# Side-chain swaps in a nanobody against an Arthrobacter NUDIX hydrolase

## The starting design

The starting design is a 121-residue nanobody (VHH) modelled against a NUDIX hydrolase from Arthrobacter. All structures and binding effects described here come from computer prediction, not from experiments.

Target sequence: MTEAVLAATVVLLRDAPGGLEVLLLQRPAQARAFAGAWVFPGGKVDPEDFGPGEHDPNDGGASPERELLAARRAGVRETWEETGLRMNVDELAQLSVWIPGPHVPRRFRTLFFVAAAPSPEQPIVLNVGELEDYAWLHPETALARHGAGTMTLAPPTWVTLHWLSHCADTATALGQVRTGQPEVFQSRLREDADGRQFVLWPGDADYDDAGRGADPQARHRLEVTSLPWAYERNLGDWPRYFAAEPPATL

Starting binder: QVQLVESGGGLVQAGGSLRLSCAASGYTFLIYAMGWFRQAPGKEREGVAAMNINSGRTLYADSVKGRFTISRDKGKNTVYLQMDSLKPEDTATYYCAARSLLSEFGTTPQWGQGTQVTVSS

Co-folded model of the target and the binder:
């Protein structure tokens, strides 16, 4: 298994009539038959995103604090390169960390940040060499299009949109991020005996194969067998309406 | 990692039919699209048919529309290419391709090894 590459993703928010909107970018299709996925701005952390002395490949890389700062710089750089929007590193609030399972061939350890867009009137100058389209969408609209099969989303993008669909505005979303702790999504892929397919996250009853001592009612999972996807979470500090169904009662 | 295995190629006379299969194995979770490409000797590889396997939406090259049908077996992560009214111009190596959502930054399509289709006049 190759070590995961550090990356940054910036969830840009604005308030609009009808509620909160988020910026999504469409990656280019390799052929018209394989329409590109919609993603937030972001990309790999480059060596230049570290300051002098912050990264030593001969001394185990960088500390978590230095990695976080490099990821913030990468997020700002990638946002500008992809969209022309200019941000400062201190405007990015860390939402989550996404760690793919060991079997994923292109493994990115991605730090997710949330920020208010610099101005709702600033034009998007899309990098057409790297991106095909963009849209400001209500999170619920993006999720509905995904459920109908007309918008392709990866699980980190989907889960983030699901959270945002319960936020009334940018201030609410940023307030939750700033008063909480960054969530770690270390993904594990599972298929059950009935052929249902899941992405599990820490704390789920089936997350560890041993299963010993775990609360059998604990859920943090995304069922991805078919559309629409179903998210179930009944643990942690996140509001319960992120769960697809209520927790079971004894 | 996803592995793709094509089958069903062969020799057939013009006007005949063949059915190609592509079975995906390994980490097939989150495959969202599968399709068929072909390459004749001396030509570039071209798309033939594709399907979004979650929505069932399909796309065909103009040269095969009405003659070829892509379909799937949802339970086995298998797609098929039914090729009817075959012409000598359809002679090519046919490749299965898949894309998955295992990384938020996307991946290059993964390819099968190919199966030969030869249409004699």

Residues are numbered sequentially along each chain, not by an antibody scheme.

In CDR1, Phe29 lies against the target's strand from Leu189 to Glu191 and its Gln197, while Leu30 meets the target's Pro155, Val224 and Trp229. In CDR2, Asn54 touches the target's Leu227. CDR3 sets Leu101 along target residues Thr152 to Ala154, and Phe105 among the target's Ala7, Gly43, Phe108 and Thr110. The binder's Ala33, Phe37, Ala97, Arg99 and Pro109 surround Phe34, on a target loop.

## Leu30Glu and Tyr32Arg

Consider Leu30Glu with Tyr32Arg, both in CDR1. Relative to the starting design, predicted affinity falls sharply. Leu30 had rested on the target's nonpolar Pro155, Val224 and Trp229, and Tyr32 on its Thr152. The variant has no reliable pose, so its contacts are unknown. Putting a charge against a greasy patch is plausibly costly, but the swaps cannot be judged separately. Neither is kept.

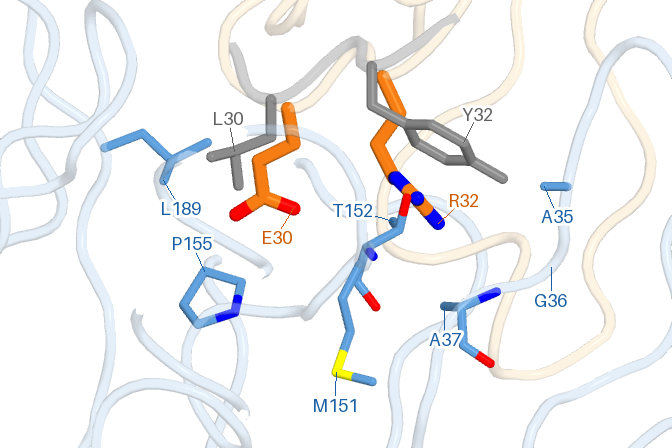
Leu30Glu and Tyr32Arg, laid onto the earlier pose near the target's Thr152, Pro155 and Leu189, with old side chains gray, new ones orange and target residues blue. The close-ups each come from a single predicted structure, whose polar contacts are dashed; only those that persist from model to model count as bonds in the text.

## Tyr27Arg and Leu101Pro

When introduced together, Tyr27Arg and Leu101Pro impair predicted binding. In CDR1, Tyr27 had stacked against and hydrogen-bonded to the target's His103, while Leu101 in CDR3 had covered its Thr152, Leu153 and Ala154. This variant cannot be placed with confidence. Arginine gives up an aromatic ring and proline constrains the backbone, so either could be responsible. Both are dropped.

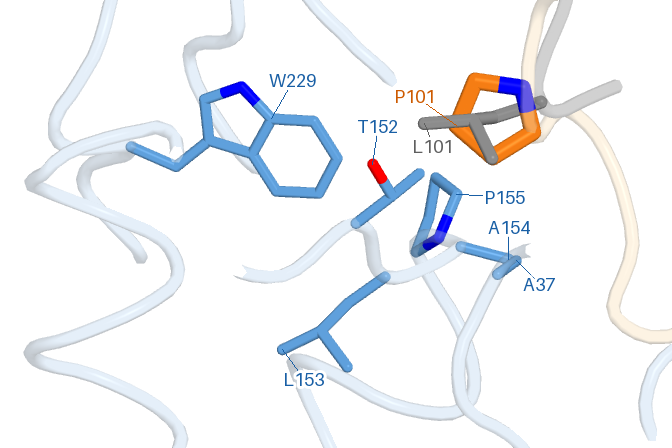
Leu101Pro beside the target's Thr152, Leu153 and Ala154.

## Phe105His

Computed for Phe105His in CDR3: essentially unaltered binding. Histidine still meets the target's Ala7, Phe108 and Thr110, and adds a hydrogen bond to Thr110. The contact with the target's Gly43 and a backbone hydrogen bond to its Arg27 disappear. The smaller, polar ring seems to make an even trade, and the starting design stays.

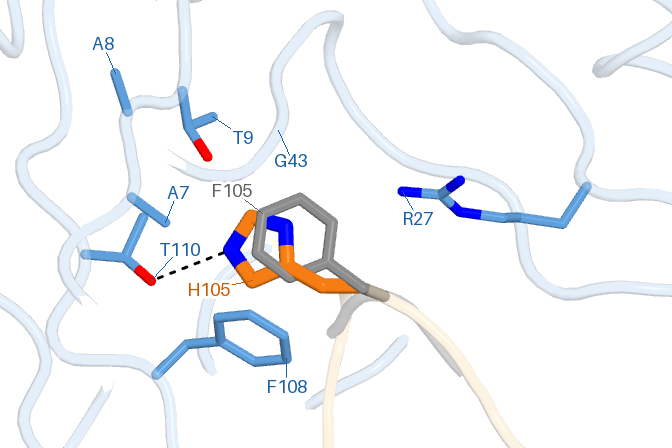
Phe105His among the target's Ala7, Arg27, Gly43, Phe108 and Thr110.

## Arg99Phe

Following Arg99Phe in CDR3, the complex shows about the same predicted binding. Arginine had leaned on the target's Phe34, whereas phenylalanine lies against its Gln30. The binder's Ala50 picks up contact with Phe34 as Ala97 loses it. Packing appears merely redistributed, and the swap is not kept.

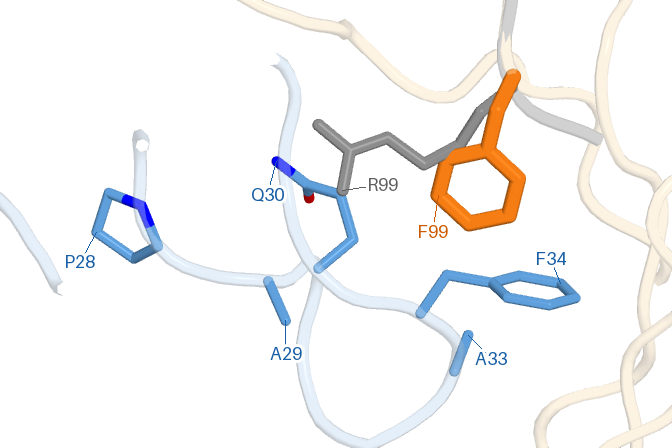
Arg99Phe near the target's Gln30 and Phe34.

## Asn54Gln

The modelled interaction of the Asn54Gln variant gains strength over the starting design. Both amides touch the target's Leu227 from CDR2. The binder's Ala50 gains contact with the target's Phe34, but that also happens in the two preceding variants without benefit. Glutamine's extra carbon may help its amide reach the target loop, although these contacts do not establish that. This becomes the best design so far.

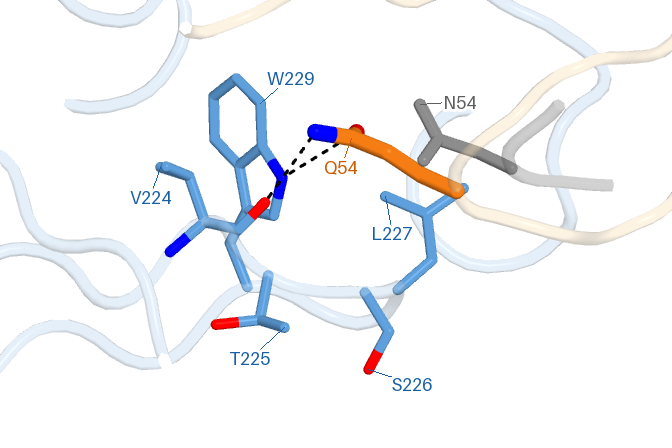
Asn54Gln beside the target's Val224 to Leu227 and Trp229.

## Ser103Glu

Ser103Glu is predicted to bind about as well as the best design so far. Serine, in CDR3, only grazes the target's Arg106 and Phe108, and glutamate makes no lasting contact, so no salt bridge to Arg106 emerges. The binder's Thr107 and Pro109 gain packing, while its Glu104 loses a hydrogen bond to the target's Thr157. Ser103 stays.

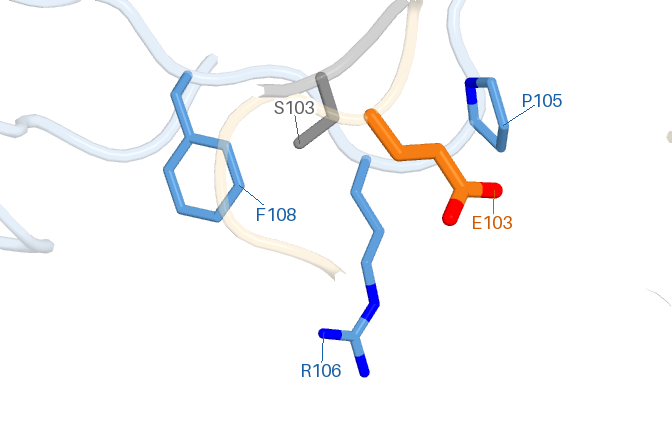
Ser103Glu near the target's Pro105, Arg106 and Phe108.

## Arg57Gly

Consider Arg57Gly in CDR2. Computed affinity is neither clearly raised nor lowered. Arginine had rested on the target's Thr150, and glycine holds no contact. Since the whole side chain can go, that contact probably contributes little. The swap is not carried forward.

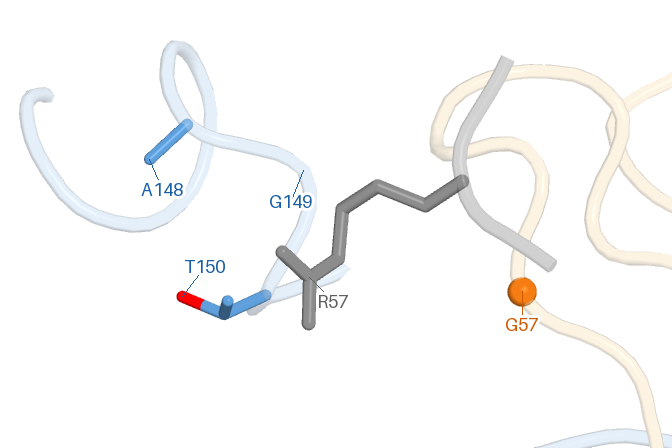
Arg57Gly next to the target's Ala148, Gly149 and Thr150.

## Tyr32Ile

When introduced into this binder, Tyr32Ile has little effect on predicted binding. Tyrosine had touched the target's Thr152 and hydrogen-bonded to its Ala35 backbone, whereas isoleucine only brushes Thr152. Gains elsewhere may compensate, including a backbone hydrogen bond from the binder's Leu30 to the target's Gln197. Tyr32 is retained, though it looks dispensable.

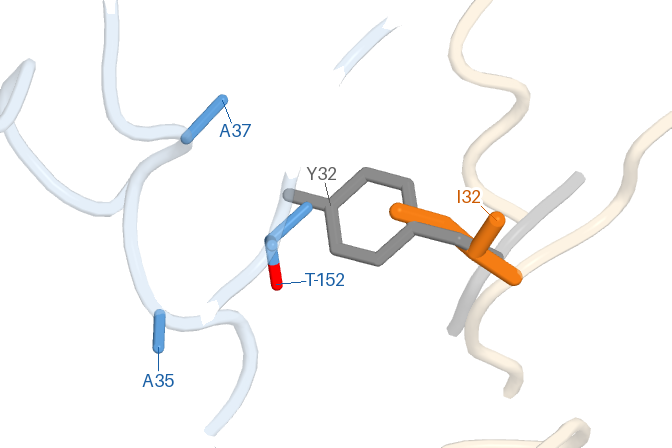
Tyr32Ile near the target's Ala35, Ala37 and Thr152.

## Ala33Ile

Computed for the binder's Ala33Ile: much the same binding. Either side chain sits against the target's Phe34 from CDR1, and the neighbouring binder residue Tyr32 loses its hydrogen bond to the target's Ala35 backbone. Extra nonpolar bulk apparently fits without helping, and the swap is set aside.

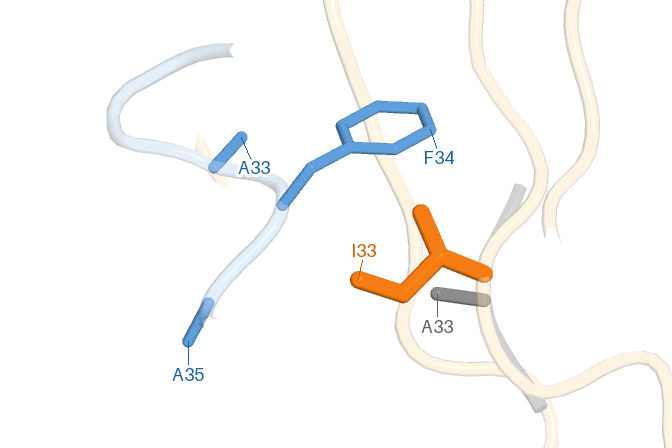
Ala33Ile against the target's Ala33, Phe34 and Ala35.

## Ala33Glu

Following Ala33Glu at the same position, the complex shows improved predicted binding. Glutamate keeps the contact with the target's Phe34, and the binder's Phe37 and Pro109 gain contacts with the target's Ala33 and Phe34, respectively. The binder's Tyr32 and Glu104 lose hydrogen bonds. Since isoleucine brings no gain, glutamate's flexibility or polar tip probably matters more than bulk. This is now the best design so far.

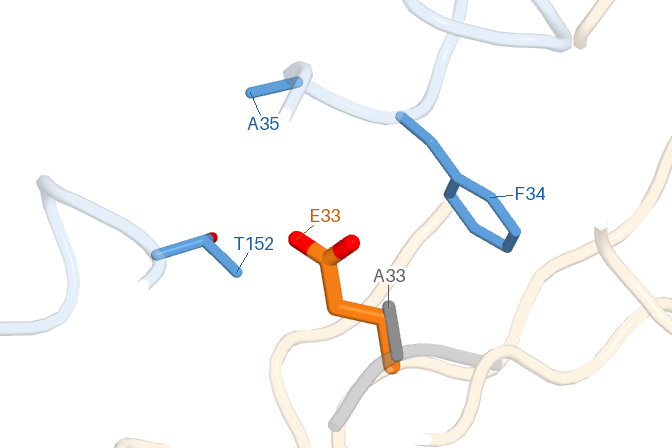
Ala33Glu near the target's Phe34, Ala35 and Thr152.

## Met34Ile and Phe105His

With Met34Ile and Phe105His together, the modelled interaction gains strength over the best design so far. Binder position 34, in CDR1, only skims the target's Phe34 before and after. His105 keeps the target's Phe108 and hydrogen-bonds to its Thr110, giving up Ala7, Gly42 and Gly43. The binder's Leu102 shifts from the target's Val104 to Leu189, and Leu59 reaches the target's Ala35.

Phe105His alone is neutral in the starting design, but the background has changed and Met34Ile is never tried alone, so neither swap can take the credit. Both are carried forward.

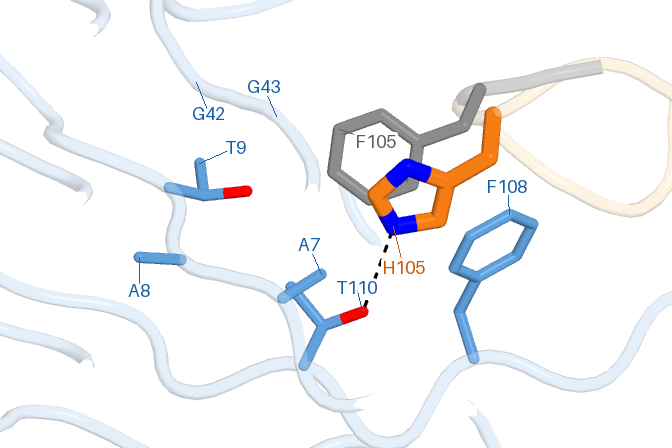
Phe105His near the target's Ala7, Gly42, Gly43, Phe108 and Thr110.

## Thr107Ser

Thr107Ser is predicted to be a far worse binder than the best design so far. Threonine, in CDR3, has no steady target contact, and serine just grazes the target's Gln30, so local contacts do not explain the drop. In CDR1, however, Thr28 and Leu30 lose their backbone hydrogen bonds to the target's Gln197, and Ile31 leaves its Val224. Threonine's branched side chain may support the loop shape that seats the binder. Thr107 stays.

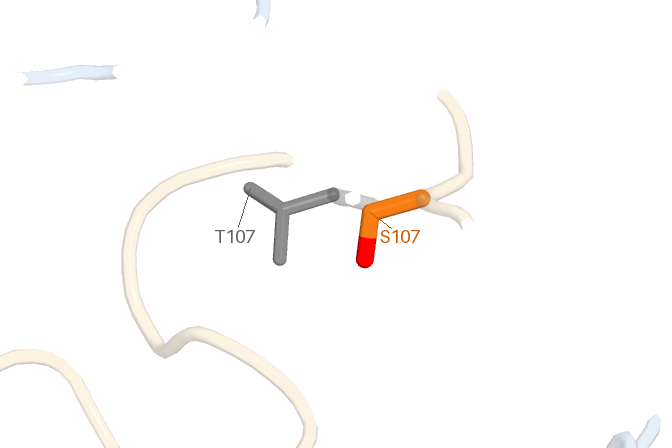
Thr107Ser, with no target residue close enough to be drawn.

## His105Tyr

Consider His105Tyr. Relative to the best design so far, predicted affinity is greatly lowered. Tyrosine gives up the target's Phe108 and Thr110, meets its Ala7, Gly42 and Gly43, and hydrogen-bonds to its Thr9 and Ala8 backbone. Despite these new bonds, CDR1 again loses its backbone bonds to the target's Gln197 and the Ile31 contact with Val224. Phenylalanine and histidine are both accommodated here, so tyrosine's added length may push the binder out of position. His105 stays.

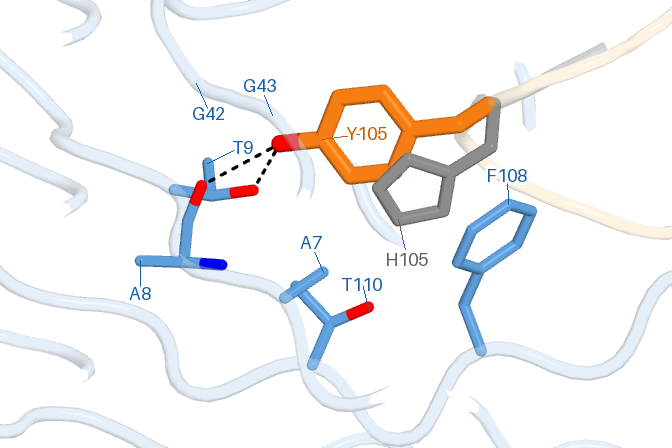
His105Tyr among the target's Ala7, Ala8, Thr9, Phe108 and Thr110.

## Glu104Leu

When introduced into CDR3, Glu104Leu impairs predicted binding. Glutamate touches the target's Pro156, and leucine covers both Pro155 and Pro156. A nonpolar side chain would seem to suit prolines, yet the same CDR1 contacts with the target's Gln197 and Val224 vanish. The local gain apparently fails to repay that loss, and Glu104 stays.

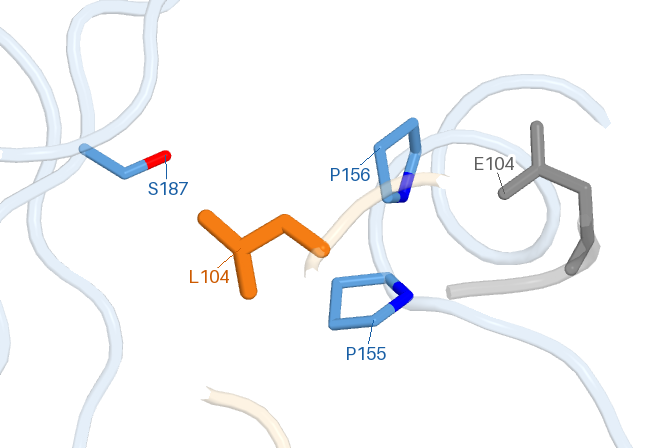
Glu104Leu near the target's Pro155, Pro156 and Ser187, with the old binder laid onto the new pose.

## Phe29Ser and Ala50Trp

Computed for Phe29Ser with Ala50Trp: much weaker binding. Phe29 had spanned the target's Leu189, Arg190, Gln197, Phe198 and Val224. Serine hydrogen-bonds to Gln197, but otherwise keeps only Val224. In CDR2, tryptophan touches the target's Ala31 and Phe34, where alanine had met its Ala33 and Phe34. The pose shifts, and the binder's Ile31 leaves the target's Val224 and Trp229. Lost aromatic packing, crowding at position 50, or both could be the cause. Neither swap is kept.

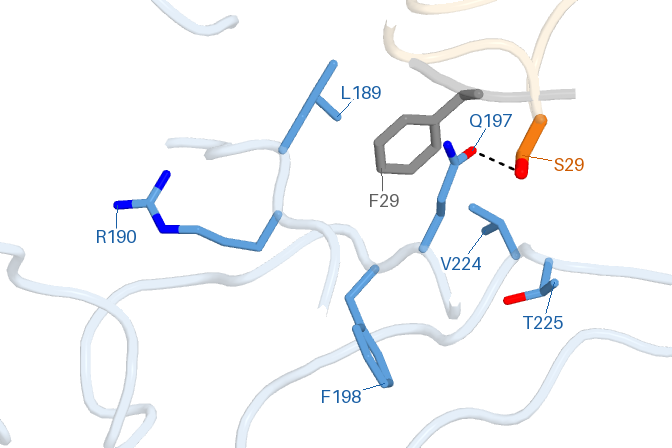
Phe29Ser against the target's Leu189, Arg190, Gln197, Phe198 and Val224.

## The resulting design

The best design overall carries Ala33Glu, Met34Ile, Asn54Gln and Phe105His. It is predicted to bind far better than the start, with a confidently modelled interface.

Final binder: QVQLVESGGGLVQAGGSLRLSCAASGYTFLIYEIGWFRQAPGKEREGVAAMNIQSGRTLYADSVKGRFTISRDKGKNTVYLQMDSLKPEDTATYYCAARSLLSEHGTTPQWGQGTQVTVSS

In this model, Gln54 hydrogen-bonds to the target's Trp229 and to its Val224 and Thr225 backbone. Glu33 and Arg99 both hydrogen-bond to the target's Ala35 backbone. These bonds suggest why long polar side chains suit positions 33 and 54.

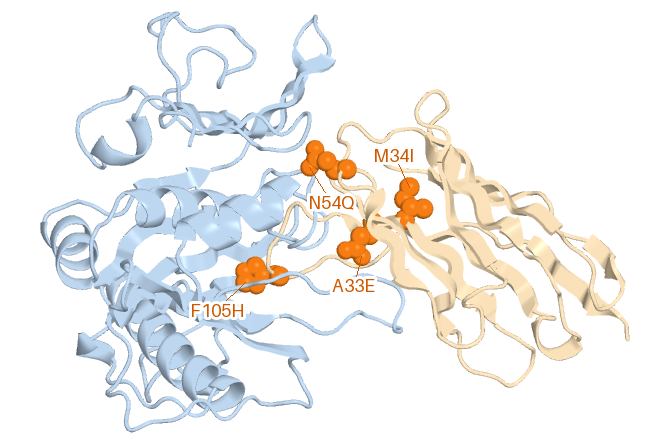
The whole final complex, with the target pale blue, the binder pale orange and side chains that differ from the start as orange spheres.

## What this target wants

The predictions favor a CDR1 that holds the target's Gln197 through the backbone of binder residues 28 and 30, with an aromatic Phe29 across the neighbouring strands and a nonpolar Ile31 on the target's Val224 and Trp229. Around the target's Phe34 loop, they favor Glu33 supported by the binder's Phe37, Ala50 and Pro109. Position 54 does better with glutamine than asparagine, and position 105 suits a compact ring such as histidine against the target's Phe108 and Thr110. Binder positions 32, 57, 99 and 103 each tolerate a quite different side chain.

The predictions disfavor Tyr105, Leu104 and Ser107, each of which comes with a loosened CDR1. Charges at 30 and 32, Arg27 with Pro101, and Ser29 with Trp50 are disfavored as pairs. Overall, the models favor preserving the CDR1 contacts over adding local ones in CDR3.